Interviewer: The starting design is an 81-residue minibinder against the ribonuclease P protein component from Pseudomonadota.

Target: MVNYEFNRESRLLTPGHFQSVFSKPLRFGSSHITILVSPNIDERNRLGLAIAKKRVKLAVQRNRIKRQIRESFRLNQHDLPNIDMVVMVKSGTDQLENAEIRKQLEKIWRKIIQRHNS

Starting design: HPADEPEELTPRQQRKLQRALAAMRADLEKDGVSVEEGFRLAEEGMGVSDDPRARRGARKFSAHAEGALSILEEFEREAAQ

Folding the sequences together gives this model.
């Protein structure tokens, strides 16, 4: 049994997540971050990350951004409805400080939560 | 104005994304790779397998995913007009 502990959070996405999200998504966004959302029935939230090399060239920057997204999701998942999500970033996101990335994510989480509770 | 409303895709935009997904599925199936397997391989990175078929599938999935991102950026530009 081989376990890569630092990859635990990459298991937030099941095999059907990508197809489900693309079939009828709601789109939430900020200036640098887009989240596609599709409801699910499995009583848990799932997170998939799609950070394209064309948008963020350096691997260290892609990993930094992935870490910020996963941390923010982990801290907010109790308030999120049961949804499948694919998080994407635009060119220029690697120029942002961690705090600004977090600020944009928090804004999007609030929009998603408000949509479900309204 | 209503900055907090989620943006639903128009029927045209939805069809464009679904066509992109169908094209991805057909392309991956030429190598015997499902969309789900392609996604898993791409998330784990190119170094996960030495199998040339699996590596080609992961590259194809990544290229199609970048195309989908470009399509979504197009929709955002349309909304900003």
């Amino acid at each position: 049994m081989v376990n890569y502990e630092f990859n635990r959070e990459s298991r937030l996405l099941t095999p059907g997540h990508f197809q489900s999200v693309f079939s009828k998504p709601l789109r939430f966004g900020s200036s640098h971050i887009t989240i596609l959302v599709s409801p699910n029935i499995d009583e848990r939230n799932r997170l998939g990350l799609a950070i394209a090399k064309k948008r963020v060239k350096l691997a260290v920057q892609r990993n930094r951004i992935k870490r910020q997204i996963r941390e923010s999701f982990r801290l907010n998942q109790h308030d999120l409805p049961n949804i499948d999500m694919v998080v994407m970033v635009k060119s220029g996101t690697d120029q942002l400080e961690n705090a600004e990335i977090r600020k944009q994510l928090e804004k999007i989480w609030r929009k998603i939560i408000q949509r479900h509770n309204s | 104005h209503p900055a907090d409303e989620p943006e639903e895709l128009t029927p045209r935009q939805q069809r464009k994304l679904q066509r992109a997904l169908a094209a991805m599925r057909a392309d991956l199936e030429k190598d015997g790779v499902s969309v789900e397997e392609g996604f898993r391989l791409a998330e784990e990175g190119m170094g996960v397998s030495d199998d040339p078929r699996a590596r080609r599938g992961a590259r194809k999935f990544s290229a199609h995913a970048e195309g989908a991102l470009s399509i979504l950026e197009e929709f955002e530009r349309e909304a900003a007009q």

How does it sit?

Designer: All structures and outcomes here are computed predictions, not measurements. The binder's opening loop runs along target P25 to F28. Its three helices cover a nonpolar surface that includes target F18, F22, L36 and M88, while its glutamates pair with target R27, R55, K90 and R115.

Interviewer: With that as the baseline, the first step makes the binder swaps Q14V+E76K. What happens?

Designer: Q14 rests against target K24, while E76 forms salt bridges with target R27 and K90 and a hydrogen bond to T34. The pair is predicted to bind worse, and no reliable pose emerges. Lysine may be repelled by those positive neighbours, though neither swap is isolated.

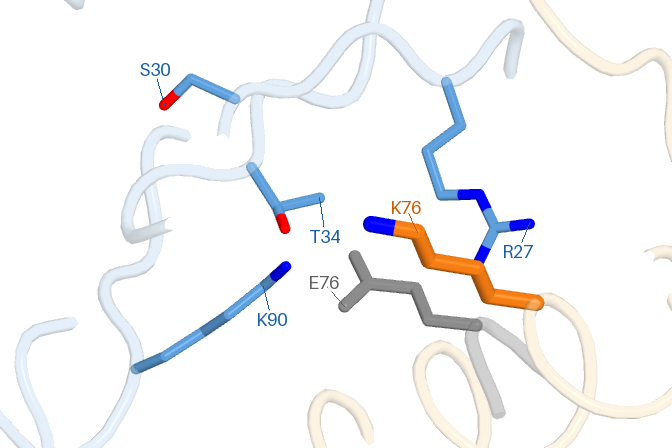
Binder E76K near target R27, S30, T34 and K90, with the old side chain gray, the new one orange and target residues blue. Here and below, any dashes link polar atoms that lie close in one sampled model; the description keeps to bonds found in a majority of the models.

Interviewer: What about V35E?

Designer: V35, in helix 2, lies against target F18. The swap is predicted to weaken binding. The variant's placement is uncertain, but burying a charge against an aromatic ring is probably costly.

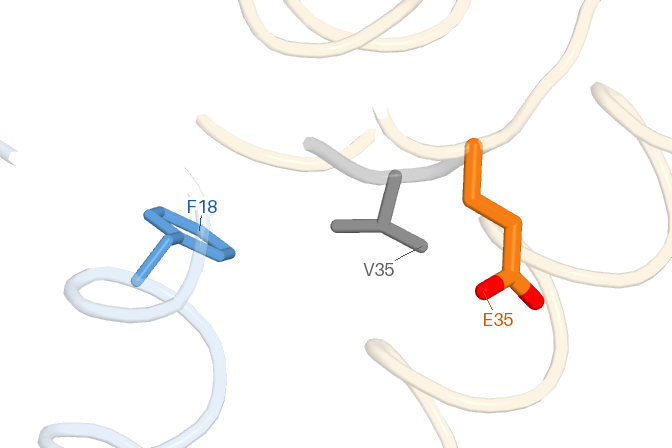
Binder V35E, laid onto the earlier pose, beside target F18.

Interviewer: And E8R+F39Y?

Designer: Loop residue E8 touches target L26 and pairs with R115; F39, in helix 2, meets target L13 and F18. Predicted binding is about the same, so the baseline stays. Without a trustworthy pose, contacts cannot explain that.

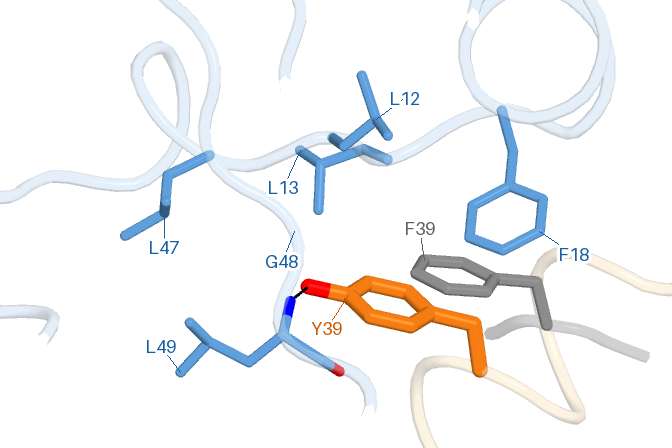
Binder F39Y among target L12, L13, F18 and G48.

Interviewer: What does E5D+A68I do?

Designer: E5, in the loop, has no lasting target contact, and A68, in helix 3, only grazes target F22. This is predicted to bind better and becomes the baseline. D5 pairs with target R115, and I68 packs against target F22 and M88. The loop's contacts also shift, with binder E7 gaining target L26 and F28 but losing its salt bridge to R27. The added charge pair, the fuller nonpolar packing or both could be responsible.

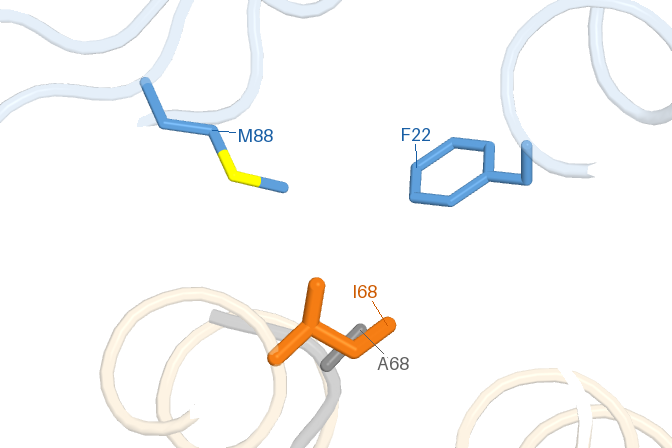
Binder A68I beside target F22 and M88.

Interviewer: How does S70E+E76Q compare?

Designer: In helix 3, S70 hydrogen-bonds to target R55, and E76 pairs with target K90. The variant is predicted to bind far worse and cannot be placed reliably. Disrupting those polar links may be the cause, but the swaps share the result.

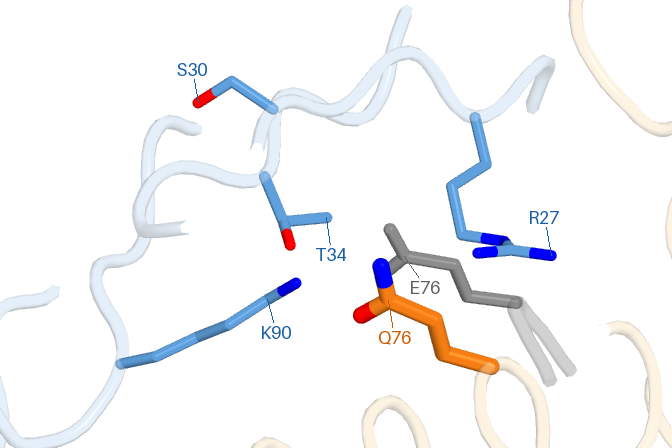
Binder E76Q near target R27, S30, T34 and K90.

Interviewer: What about A42H?

Designer: A42, in helix 2, just brushes target K66. The swap is predicted to strengthen binding greatly and is carried forward. H42 lies against target A50 and I51 and hydrogen-bonds to the I51 backbone, while its own backbone bonds to target K66. Histidine seems to fill space alanine leaves empty while giving an exposed backbone group a partner.

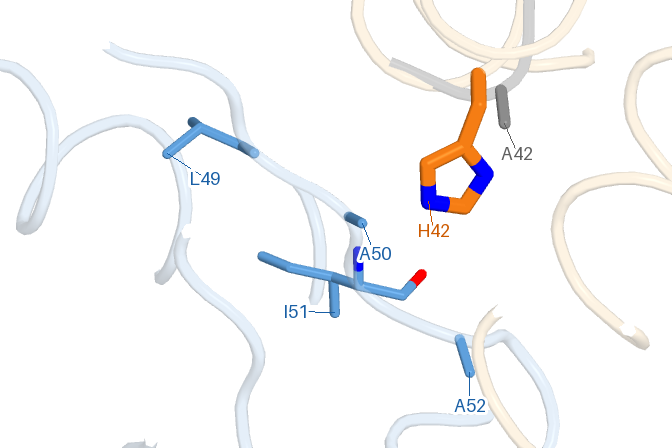
Binder A42H beside target L49, A50, I51 and A52.

Interviewer: What comes of Q14R+L72F?

Designer: Q14, in helix 1, now hydrogen-bonds to the backbone of target F22 and S23. L72, in helix 3, sits against target R27, T34 and L36. Together the swaps are predicted to bind far worse. R14 only skims target S23 and K24, F72 meets target F22 and L36, and the binder loop loses its backbone pairing with target R27. Lost hydrogen bonds and added bulk may both contribute.

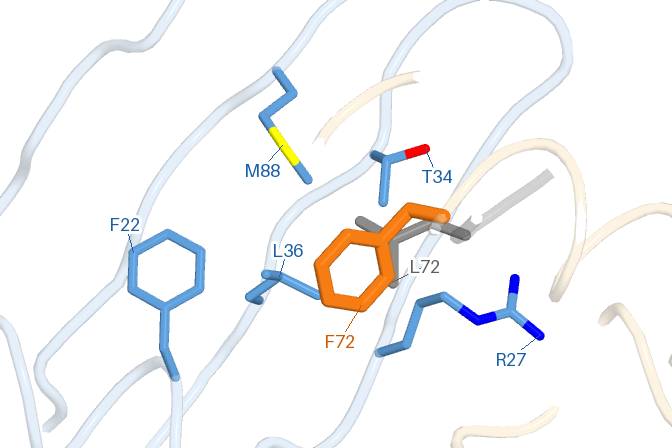
Binder L72F among target F22, R27, T34, L36 and M88.

Interviewer: And E66S?

Designer: E66, in helix 3, lies along target A52, K54 and R55, forming a salt bridge with that arginine. Serine is predicted to bind better and joins the baseline. It still touches target K54 and hydrogen-bonds to R55 through both side chain and backbone. A short polar group may fit here more easily than a long, flexible acid.

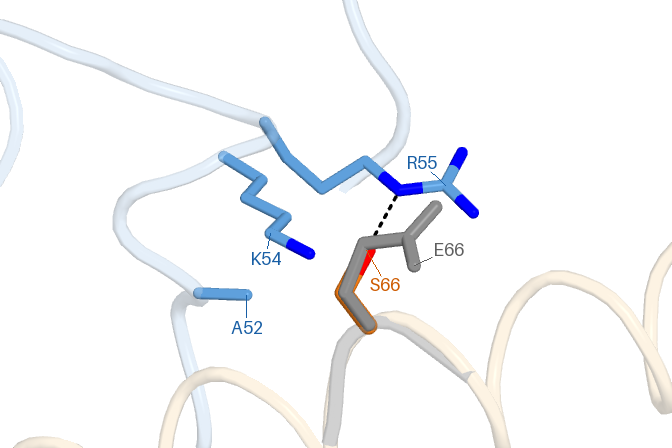
Binder E66S beside target A52, K54 and R55.

Interviewer: What does E44H do?

Designer: E44, in helix 2, scarcely reaches target R11. Predicted binding is essentially unchanged, and the swap is not kept. Histidine finds no regular partner, suggesting a peripheral position.

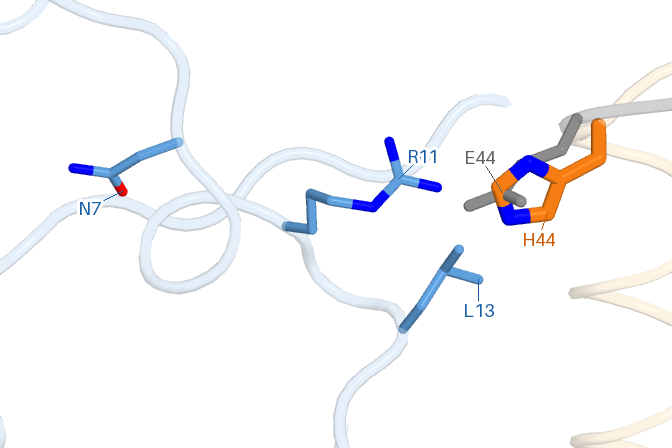
Binder E44H near target N7, R11 and L13.

Interviewer: How about L21P?

Designer: L21, in helix 1, rests on target F22. Proline is predicted to weaken binding. It touches target Q19 and F22, but binder Q18 loses its hydrogen bond to the F22 backbone. Proline lacks the amide hydrogen a helix relies on, so local distortion is plausible.

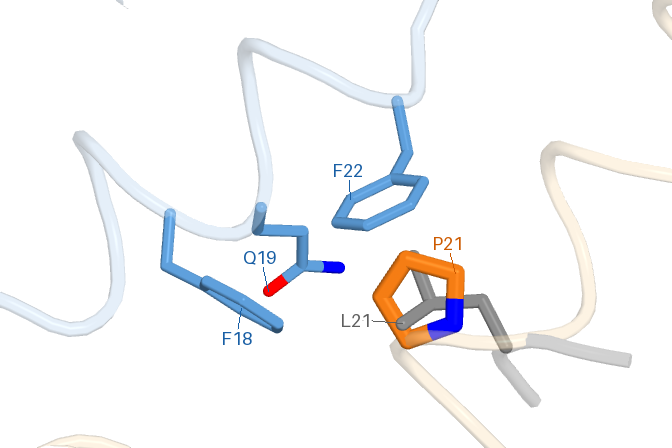
Binder L21P beside target F18, Q19 and F22.

Interviewer: What happens with L72F alone?

Designer: L72 still contacts target R27, T34 and L36. The single swap is predicted to bind worse. The ring keeps target R27 and L36 and trades T34 for M88, so the trouble is probably shape. It may account for part of the earlier loss with Q14R, although the baselines differ.

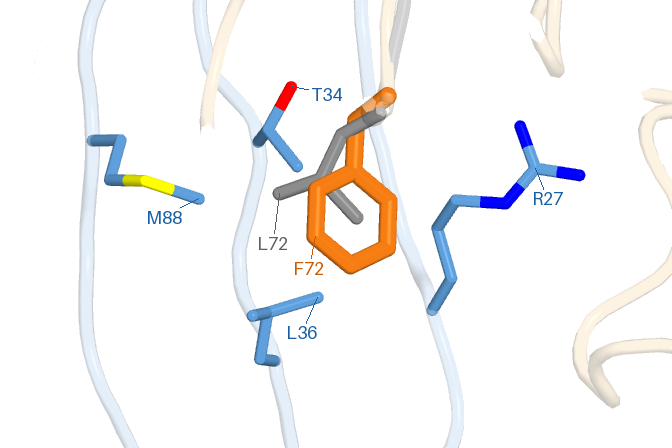
Binder L72F among target R27, T34, L36 and M88.

Interviewer: And L9A+F75I?

Designer: L9, in the loop, leans on target P25, and F75, in helix 3, lightly touches target R27. This step is predicted to weaken binding sharply. Neither new residue holds a target contact. Despite some gains elsewhere, binder D5 loses target R115, and binder E7 loses target L26 and F28. L9 may anchor the loop, but its effect cannot be separated from that of F75.

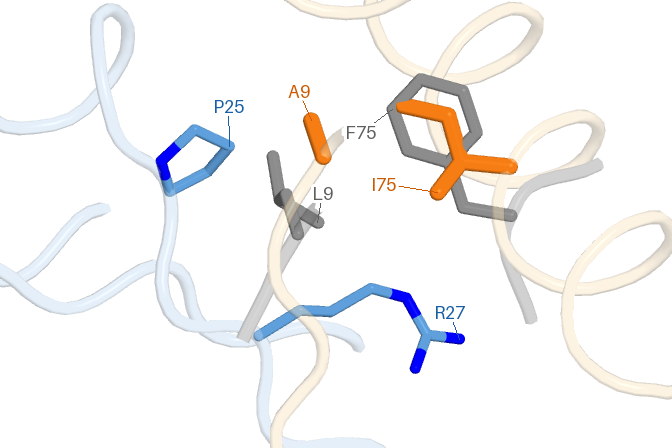
Binder L9A+F75I with target P25 and R27.

Interviewer: What about E44T?

Designer: E44 has only its glancing contact with target R11. The variant is predicted to bind about as well, so glutamate stays. Threonine makes no persistent contact, though binder E36 gains contact with target Q19. As with histidine, this side chain seems to matter little.

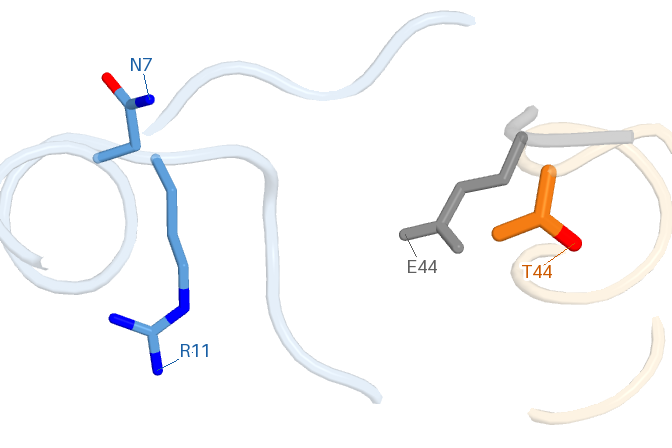
Binder E44T near target N7 and R11.

Interviewer: How does V48E fare?

Designer: V48 sits in the loop after helix 2, without a stable target partner. Glutamate is predicted to strengthen binding and enters the baseline. It forms salt bridges with target K53 and R62. These apparently outweigh binder R59 coming near the like-charged target K53, and binder L17 losing touch with target P25.

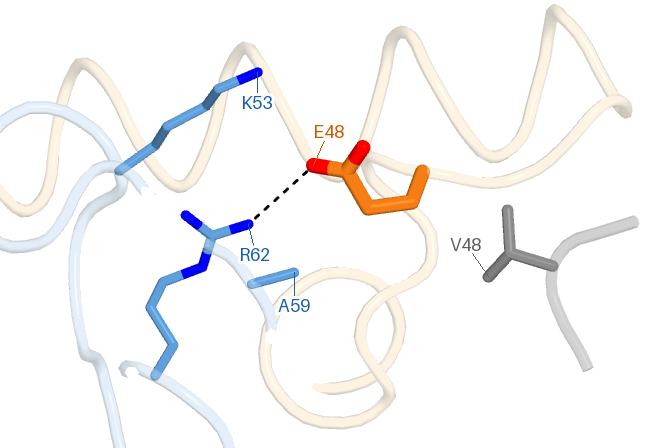
Binder V48E near target K53, A59 and R62, with the old binder laid onto the new pose.

Interviewer: What does E36D+E43I do?

Designer: Both are in helix 2. E36 lies against target P15 and F18 and hydrogen-bonds to Q19 and the G16 backbone. E43 pairs with target R11 and bonds to K66 and the L49 backbone. The combination is predicted to bind worse. D36 keeps the bond to target Q19 but not to G16, and I43 hardly reaches target L49 and K66. Lost polar links at either position could explain it.

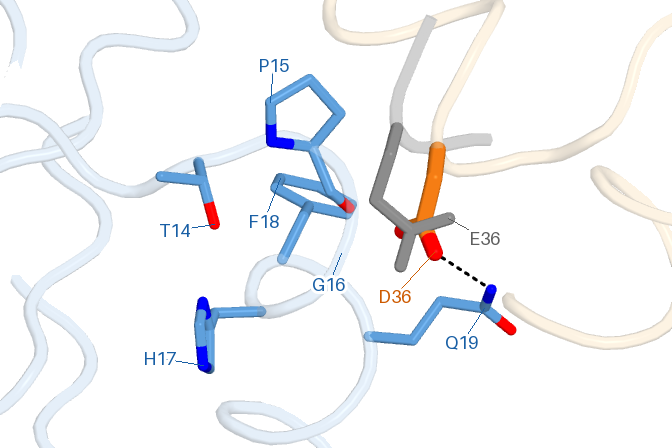
Binder E36D beside target P15, G16, F18 and Q19.

Interviewer: And V35Y?

Designer: V35 now nestles against target F18 and Q19. Tyrosine is predicted to weaken binding, and it keeps only the F18 contact. Taken with V35E, this suggests a spot suited to a compact, nonpolar side chain.

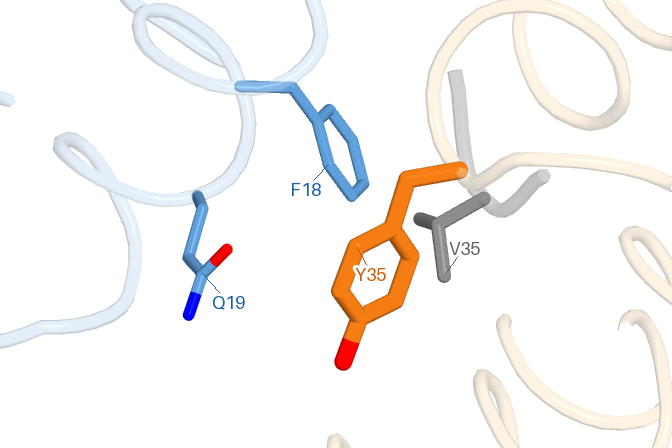
Binder V35Y beside target F18 and Q19.

Interviewer: What about F39L?

Designer: F39 contacts target L12, F18 and G48. Predicted binding stays about level, and the baseline stands. Leucine reaches the same residues, so nonpolar bulk may matter more here than an aromatic ring.

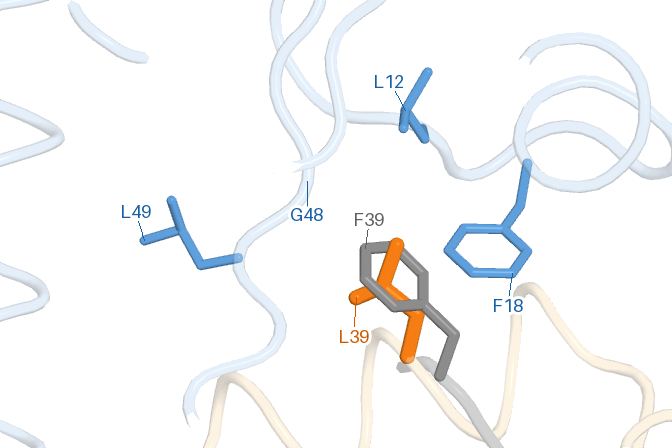
Binder F39L among target L12, F18, G48 and L49.

Interviewer: Which design comes out best overall?

Designer: The one carrying E5D+A42H+V48E+E66S+A68I, which has a confidently modelled interface and is predicted to bind far better than the start.

Final design: HPADDPEELTPRQQRKLQRALAAMRADLEKDGVSVEEGFRLHEEGMGESDDPRARRGARKFSAHASGILSILEEFEREAAQ

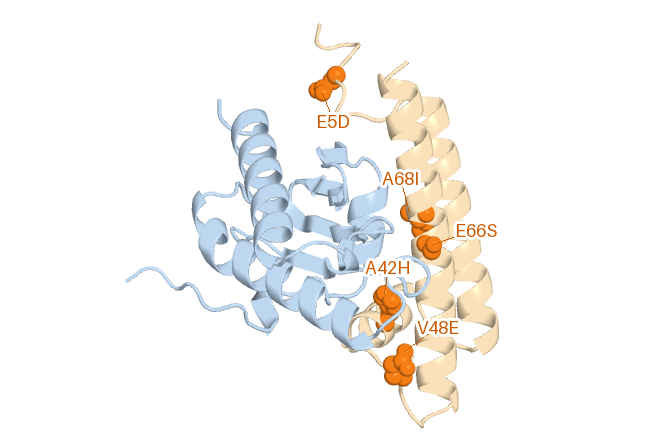
The whole final complex, with the target pale blue, the binder pale orange and side chains that differ from the start as orange spheres.

Interviewer: What does this target want from a binder?

Designer: The predictions favor a closely fitted nonpolar centre. Binder V35 and F39 cover target F18, binder L21 and I68 cover target F22, and binder L72 meets target L36. Position 39 accepts leucine too, while position 44 seems indifferent to the swaps tried.

Around that centre, they favor acids that reach positive target residues: binder D5 for target R115, E43 for R11, E48 for K53 and R62, and E76 for K90. They also favor hydrogen bonds to the target's backbone from binder Q14, E36 and especially H42, and a small polar residue at 66 beside target R55. The evidence is clearest for H42, E48 and S66, since each arrives alone.

The predictions argue against charge or a large ring at binder position 35, phenylalanine at 72 and proline at 21. Less directly, the paired swaps warn against trimming the loop's L9 or giving up the polar contacts at 14, 36, 43, 70 and 76.